# Side-chain choices for a minibinder against a SecDF head domain

How does a small protein hold on to a surface where oily side chains lie among charged and polar ones? Burying nonpolar surface pays, but a polar group stripped of water needs a new partner. Here a 75-residue minibinder faces that problem on a SecDF P1 head subdomain domain-containing protein from Pseudomonadaceae.

Target, possibly a single domain of that protein: MRALLAALALTLLAGCAREAHLPSAVHQLGIHPARTASAEGLQVMRDRHSGVRLWVAPQAALTEVDVQQAEMAFTPAGEPAVVLTLNDAGRATLAELTRRHLGQPLAFVVDGELRLAPIVEEPVLDGRVALTGFDSLQEAQALVRDWSH

Starting binder: DKKLKLFKKFLKKIKKLKKKVKNPKFYRAAFLYFLSYFEENPDEEEEDIDFDIEPYEDQQGNPSFFKLRFRLKSR

Folding the sequences together gives this model.
Amino acid sequence: MRALLAALALTLLAGCAREAHLPSAVHQLGIHPARTASAEGLQVMRDRHSGVRLWVAPQAALTEVDVQQAEMAFTPAGEPAVVLTLNDAGRATLAELTRRHLGQPLAFVVDGELRLAPIVEEPVLDGRVALTGFDSLQEAQALVRDWSH
Amino acid sequence: DKKLKLFKKFLKKIKKLKKKVKNPKFYRAAFLYFLSYFEENPDEEEEDIDFDIEPYEDQQGNPSFFKLRFRLKSR
């Protein structure tokens, strides 16, 4: 009896270790309204490459759950990029977000780090955005794997 | 042998693109990504897989990126 229970307990512990590898390791994306100057309710973030401060809304307007597809891409110069296609709800949200934030940055935060913050020059209506500024091909590939269906 | 087959397949796919993209760094990066797919998927055969390179255009119609995609061939 006790030897059987001990064997089952060991199996459950091994199962718990396998569950620690579940999709909780999926990379996280947040698209946040932001500004280049301090404003009420915003928190500071720094661009990892330039060190420039950006004042970012703490609530993401869009997250990785809004991503329908991620695809590997390259610039003509061979720089890696990830092209995101949002689902229908995310596309509608992005269109409204970009319309409301014309002339202001949108902060793209990946795993808690500010990746890029393009200025919205026109509304984005097609639900497609590109992430750039990767340090390696492998970094971009990891996001494509995690966010592809 | 297998890398040669993959290289020839890649060359066929970029044939039309060579008029649009001149930078050799692009083709090297794209080929390395193409090879990495088959390294990560060793059971897949190149003849069963479509590989496409498509422009991703900005909203003004200017391509800023080229998307690379693998698909199972339709039958």

All structures and binding effects described here are predicted by computation, not measured in a laboratory. Each variant is made from, and compared with, the baseline, meaning the best design so far. Replacements are always in the binder.

## 1. V21N + K67I

Binder loop residue V21 rests on target P76. K67, on the binder's second strand, touches target V83 and forms a salt bridge with target E71. What does V21N + K67I do?

Result: The variant is predicted to bind better and becomes the baseline. N21 stays against target P76 and hydrogen-bonds to its backbone, while I67 gives up the salt bridge and lies against target E71, A73 and V83. Either the new hydrogen bond or isoleucine's nonpolar, strand-favoring side chain could be responsible.

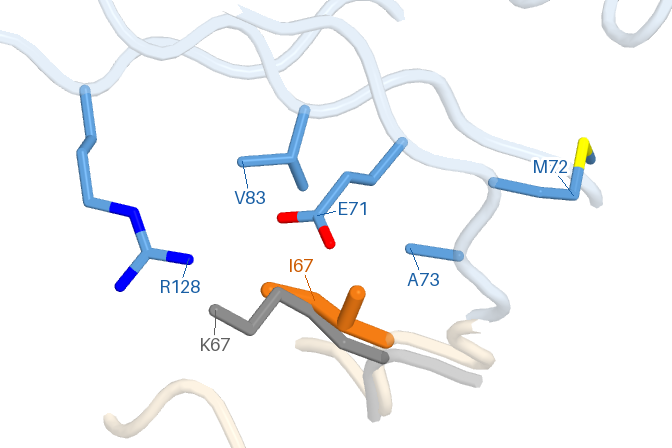
K67I near target E71, A73 and V83, with the old side chain gray, the new one orange and target residues blue. These views use one predicted model apiece and draw its polar contacts as dashes; only those that persist from model to model count as bonds in the text.

## 2. L4F + I53V

Neither L4, in the binder's first helix, nor I53, in its first strand, is in lasting contact with the target. How does L4F + I53V fare?

Result: It ranks better, and both replacements are carried forward. The new residues also stay clear of the target, so contacts do not explain the gain.

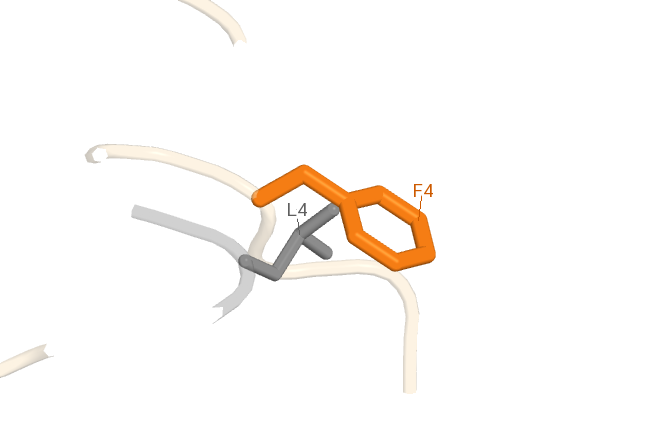
L4F, with no target residue near enough to draw.

## 3. K25L + E54R

Binder K25, in the second helix, grazes target A77 and G78. Binder E54, on the first strand, forms a salt bridge with target R128. What follows from K25L + E54R?

Result: The modelled interaction gets weaker. L25 remains peripheral, while R54 pairs with target E71 but brings positive charge close to target R128. Turning that attraction into repulsion is the likelier cause.

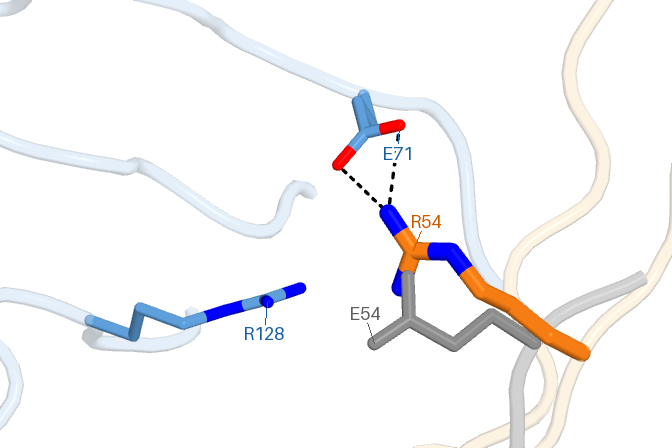
E54R with target E71 and R128.

## 4. L32F + Y33E

In the binder's second helix, L32 brushes target L137, and Y33 sits against target M72, F74, L137 and Q141. How does L32F + Y33E compare?

Result: It ranks far worse. F32 has no lasting contact. E33 still reaches target M72 and F74 and hydrogen-bonds to Q141, but loses L137. A carboxylate is probably costly on this largely oily patch, though L32F may contribute.

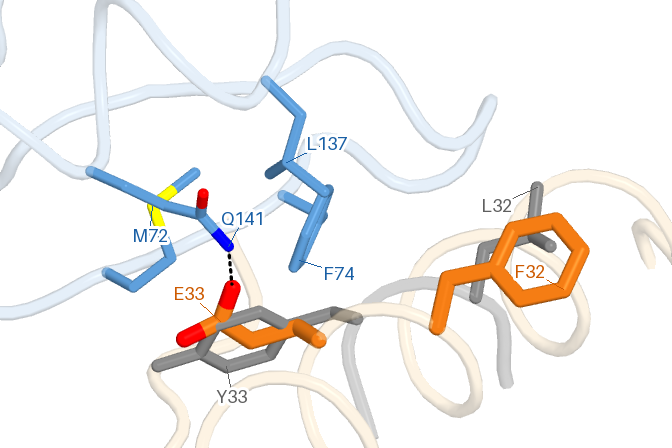
L32F + Y33E with target M72, F74, L137 and Q141.

## 5. E40Q

Farther along that helix, binder E40 makes a salt bridge with target R145. What is the effect of E40Q?

Result: Predicted binding is about the same, and the baseline stands. Q40 hydrogen-bonds to target Q141 and R145, which plausibly makes up for the lost charge pair.

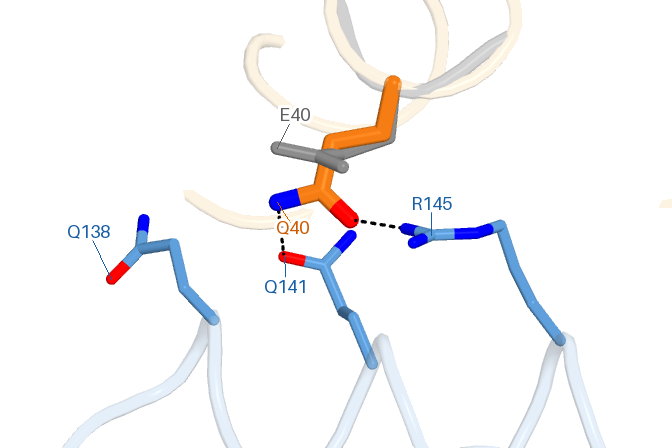
E40Q near target Q138, Q141 and R145, with the old binder overlaid on the new pose.

## 6. N21V + E40W

Binder N21 hydrogen-bonds to the backbone of target P76, and binder E40 pairs with target R145. Where does N21V + E40W rank?

Result: It ranks about level and is not kept. V21 touches target P76 without the hydrogen bond, and W40 spreads across target Q138, Q141, A142 and R145, hydrogen-bonding to Q141. Both positions may be tolerant, or a gain may cancel a loss.

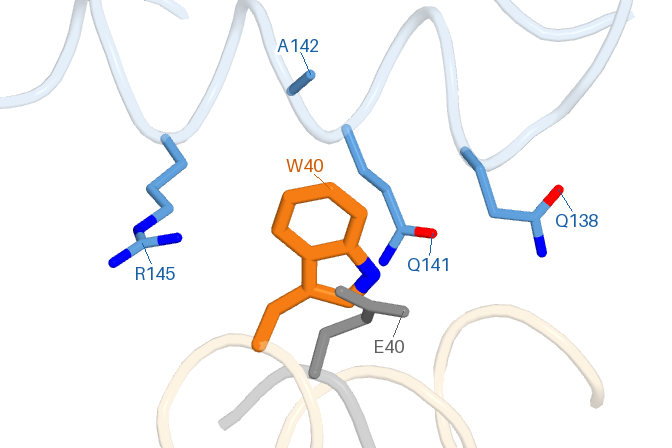
E40W with target Q138, Q141, A142 and R145.

## 7. F26N + E40W

Binder F26, in the second helix, leans on target F74 and G78, while binder E40 has its salt bridge to target R145. What happens with F26N + E40W?

Result: This variant is predicted to bind far worse. N26 scarcely reaches target G78, binder N21 loses target P76, and W40 lies against target Q141 and R145. Since W40 is tolerated in variant 6, albeit alongside another replacement, the missing aromatic ring is the main suspect.

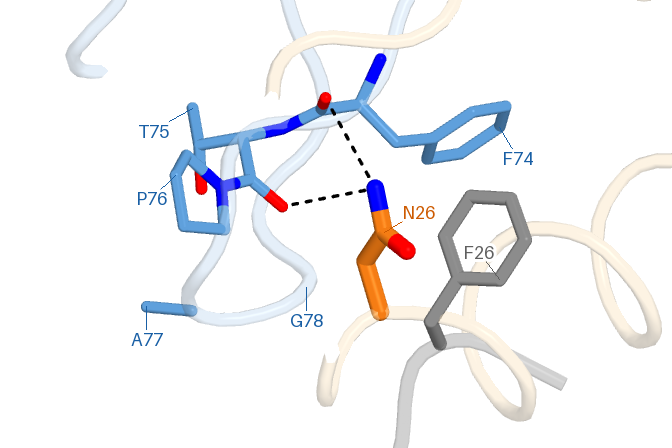
F26N with target residues F74 through G78.

## 8. A29G

A helical turn from F26, binder A29 also meets target F74 and G78. What does A29G do?

Result: The modelled interaction becomes far weaker. G29 only skims target F74, and binder F26 loses target G78. The alanine methyl probably fills a close-fitting space, and glycine's flexibility may also loosen the helix.

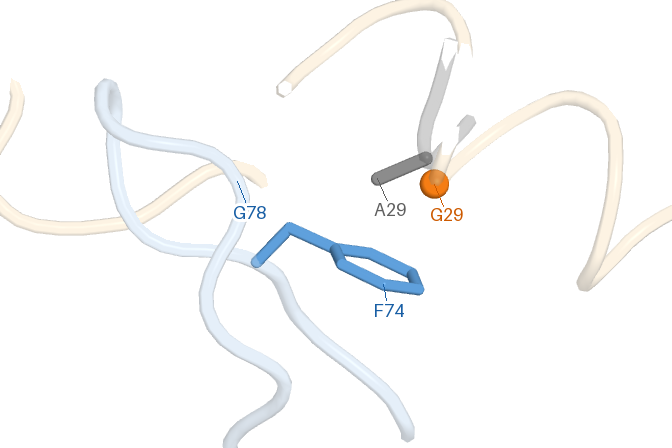
A29G with target F74 and G78.

## 9. N23Q + P63D

Binder loop residues N23 and P63 lightly touch target P76, and N23 also grazes target A77. How does N23Q + P63D fare?

Result: It ranks worse. Q23 gains a backbone-to-backbone hydrogen bond with target P76 and rests on A77, while D63 has no steady partner. These contacts do not explain the decline, a reminder that an added hydrogen bond guarantees nothing.

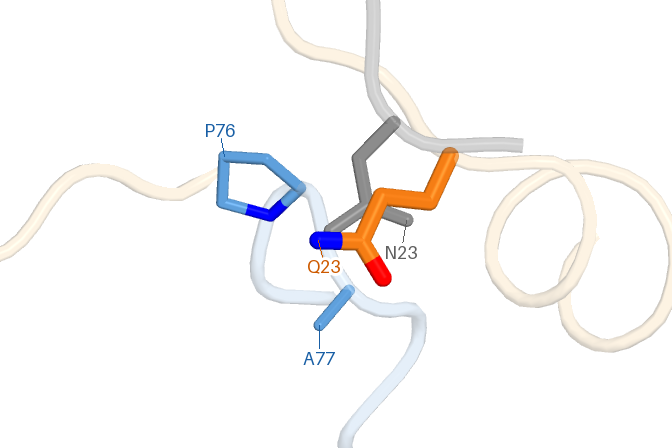
N23Q with target P76 and A77.

## 10. Y37F + R69N

Binder Y37, in the second helix, just reaches target Q141. Binder R69, on the second strand, forms a salt bridge with target E71 near the like charge of target R128. What comes of Y37F + R69N?

Result: Predicted binding is far worse. F37 makes no lasting contact, and N69 only brushes target E71. The lost salt bridge may matter, but its effect cannot be separated from that of the missing tyrosine hydroxyl.

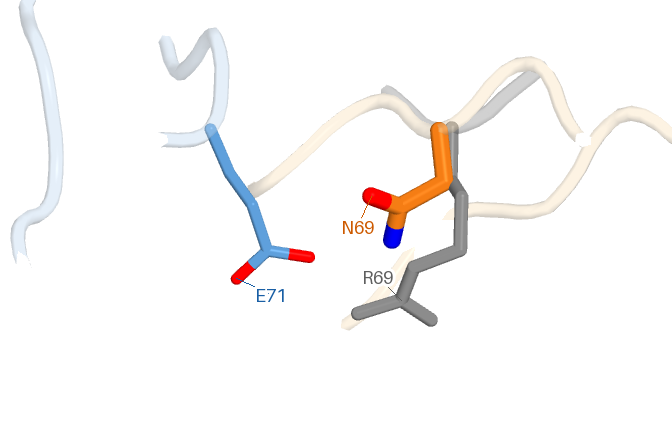
R69N near target E71, with the old binder overlaid on the new pose.

## 11. Y33T

Binder Y33 spans target M72, F74, L137 and Q141. How does Y33T compare?

Result: The variant ranks far worse. T33 keeps target M72 and F74 but misses L137 and Q141, and binder F26 and A29 lose target G78. Threonine seems too short to cover the patch, and its branching is generally unfavorable in helices.

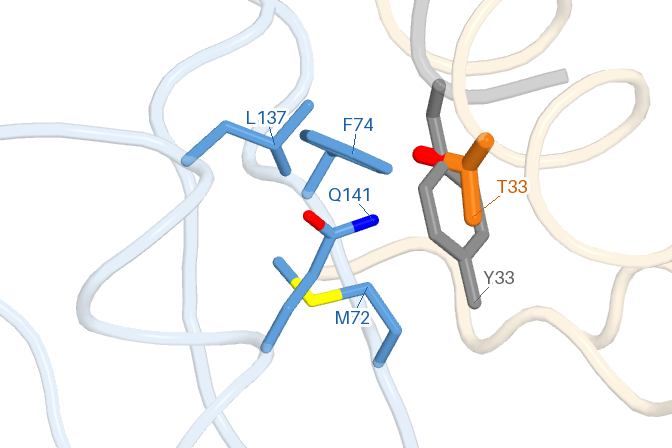
Y33T with target M72, F74, L137 and Q141.

## 12. L68F

On the second strand, binder L68 shares a backbone hydrogen bond with target M72 and touches target F74. What does L68F change?

Result: The modelled interaction is essentially unchanged, so leucine stays. F68 makes the same contacts, suggesting that either nonpolar side chain suits this strand pairing.

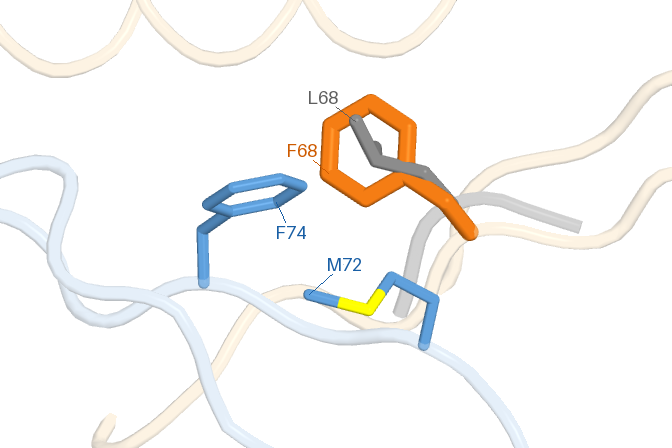
L68F with target M72 and F74.

## 13. F65Y + F66L

On the same strand, binder F65 nestles among target T75, A81, A130 and T132. Binder F66 touches target P76 and pairs its backbone with target F74. Where does F65Y + F66L rank?

Result: It ranks far worse. Y65 keeps its neighbors and adds target F74. L66 retains the backbone bond, but both it and binder N21 lose target P76. Burying a hydroxyl, taking a ring off the proline, or both could account for the drop.

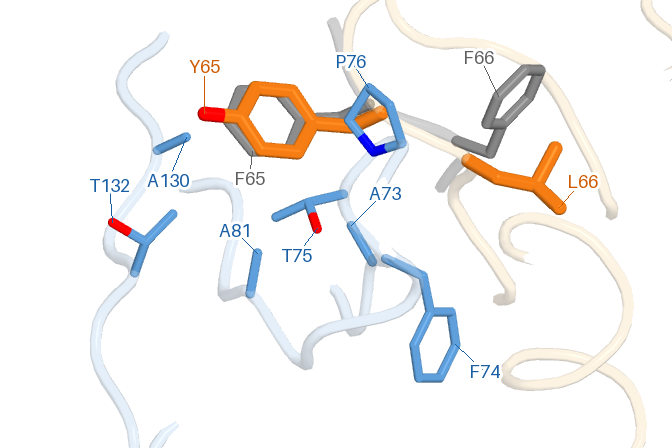
F65Y + F66L with target F74, T75, P76, A81, A130 and T132.

## 14. F65L

Binder F65 contacts target T75 and A81 as well as A130 and T132. What is the effect of F65L?

Result: The variant is predicted to bind worse. L65 holds target T75 and A81 but no longer reaches A130 or T132, so the smaller side chain probably underfills the site.

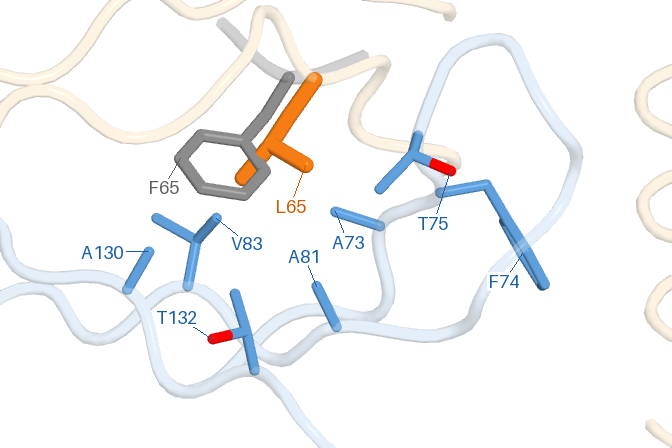
F65L with target T75, A81, A130 and T132.

## 15. Q59D

Binder loop residue Q59 hydrogen-bonds to target E122. How does Q59D fare?

Result: The ranking hardly moves, and glutamine stays. D59 puts negative charge near target E122 at no evident cost, perhaps because water screens the charges or the loop adjusts.

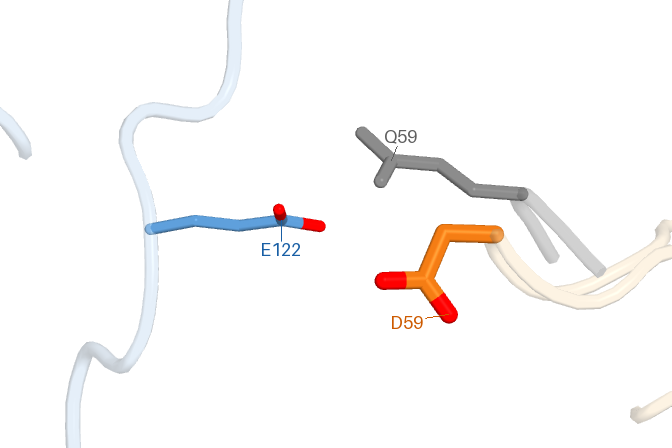
Q59D with target E122.

## 16. Q59E + R69E

Binder Q59 has its hydrogen bond to target E122, and binder R69 pairs with target E71 close to target R128. What follows from Q59E + R69E?

Result: The modelled interaction weakens. E59 sits beside target E122 and E69 beside target E71, acid against acid. Because variant 15 tolerates an acid at position 59, R69E is the likelier cause. The drop is smaller than in variant 10, so the lost salt bridge may not explain all of that earlier result.

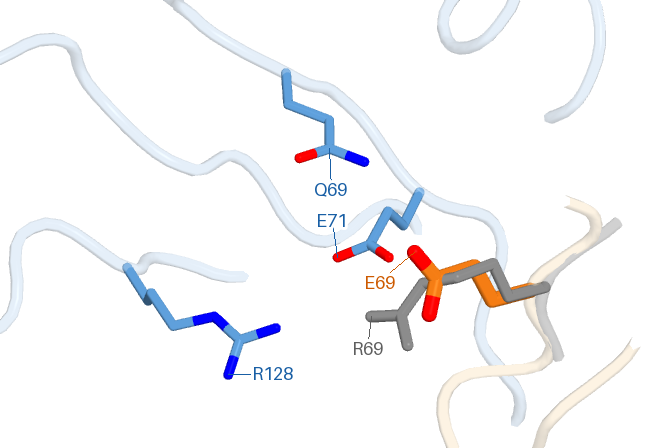
Binder R69E with target Q69, E71 and R128.

## 17. Y33K

Binder Y33 lies across target M72, F74, L137 and Q141. What happens with Y33K?

Result: It is predicted to bind far worse. K33 leaves all those partners and touches target G78 instead. Length alone is apparently insufficient: taken with glutamate and threonine, lysine suggests that this patch needs a broad, uncharged ring.

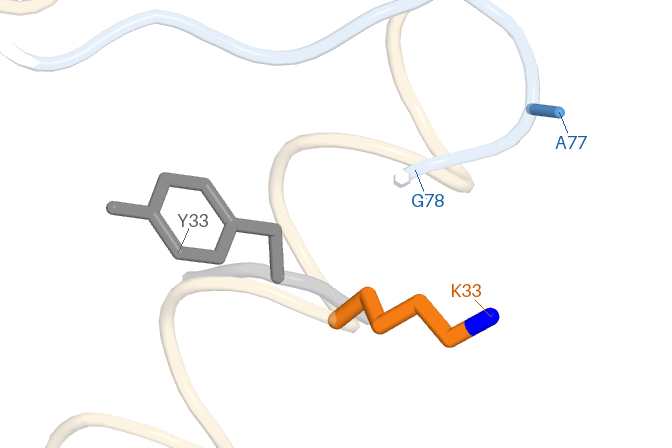
Y33K near target A77 and G78, with the old binder overlaid on the new pose.

## 18. Y56L

Binder Y56, on the first strand, rests against target R128. What does Y56L do?

Result: The variant ranks better and becomes the baseline. L56 contacts target V83 instead. A compact nonpolar side chain against valine may bury oily surface more effectively than tyrosine against a flexible arginine.

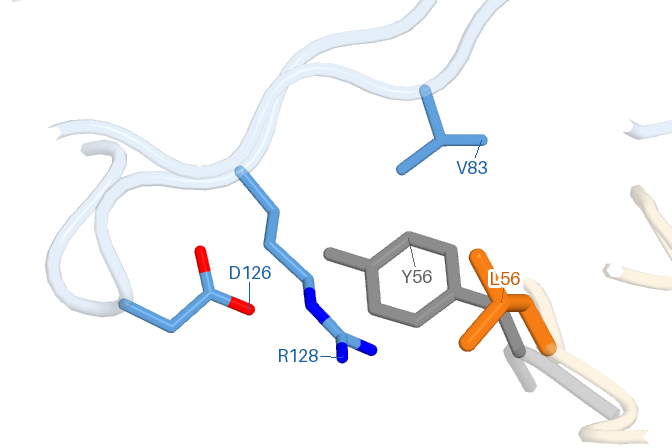
Y56L with target V83, D126 and R128.

## The final design and what the target wants

The best design is variant 18, which carries L4F + V21N + I53V + Y56L + K67I. It ranks far better than the starting binder, and its interface is predicted with confidence.

Final binder: DKKFKLFKKFLKKIKKLKKKNKNPKFYRAAFLYFLSYFEENPDEEEEDIDFDVEPLEDQQGNPSFFILRFRLKSR

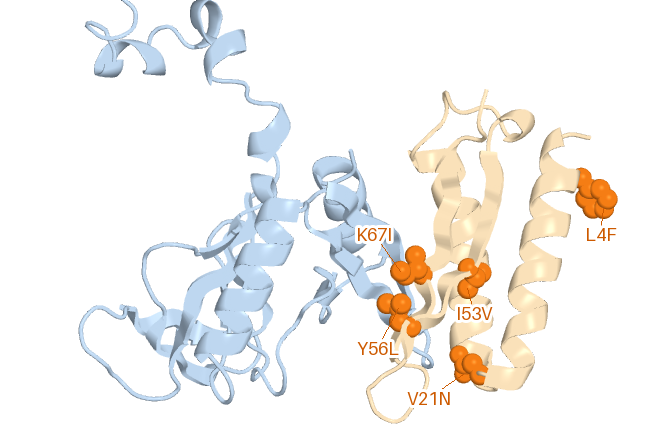
The final complex, with the target pale blue, the binder pale orange and side chains that differ from the start shown as orange spheres.

The predictions favor a binder that surrounds target F74 with a helix and a paired strand. On the helix, they favor an aromatic F26, the small methyl of A29, and a Y33 ring reaching from target M72 to L137 and Q141. On the strand, binder F66 and L68 supply backbone hydrogen bonds, with phenylalanine also accepted at 68, while F65 extends to target A130 and T132.

Near target V83, the predictions favor aliphatic side chains: binder L56 and possibly I67, whose effect is not separated from that of N21. Opposite charges appear useful where binder E54 meets target R128 and binder R69 meets target E71. Binder positions 40 and 59 are more forgiving.

The changes to avoid, on this computed evidence, are shrinking the side chains at binder positions 26, 29, 33 or 65, placing a charge at 33, and reversing the charges at 54 or 69. The lessons for 26, 54 and 69 are less certain because they rest on paired replacements.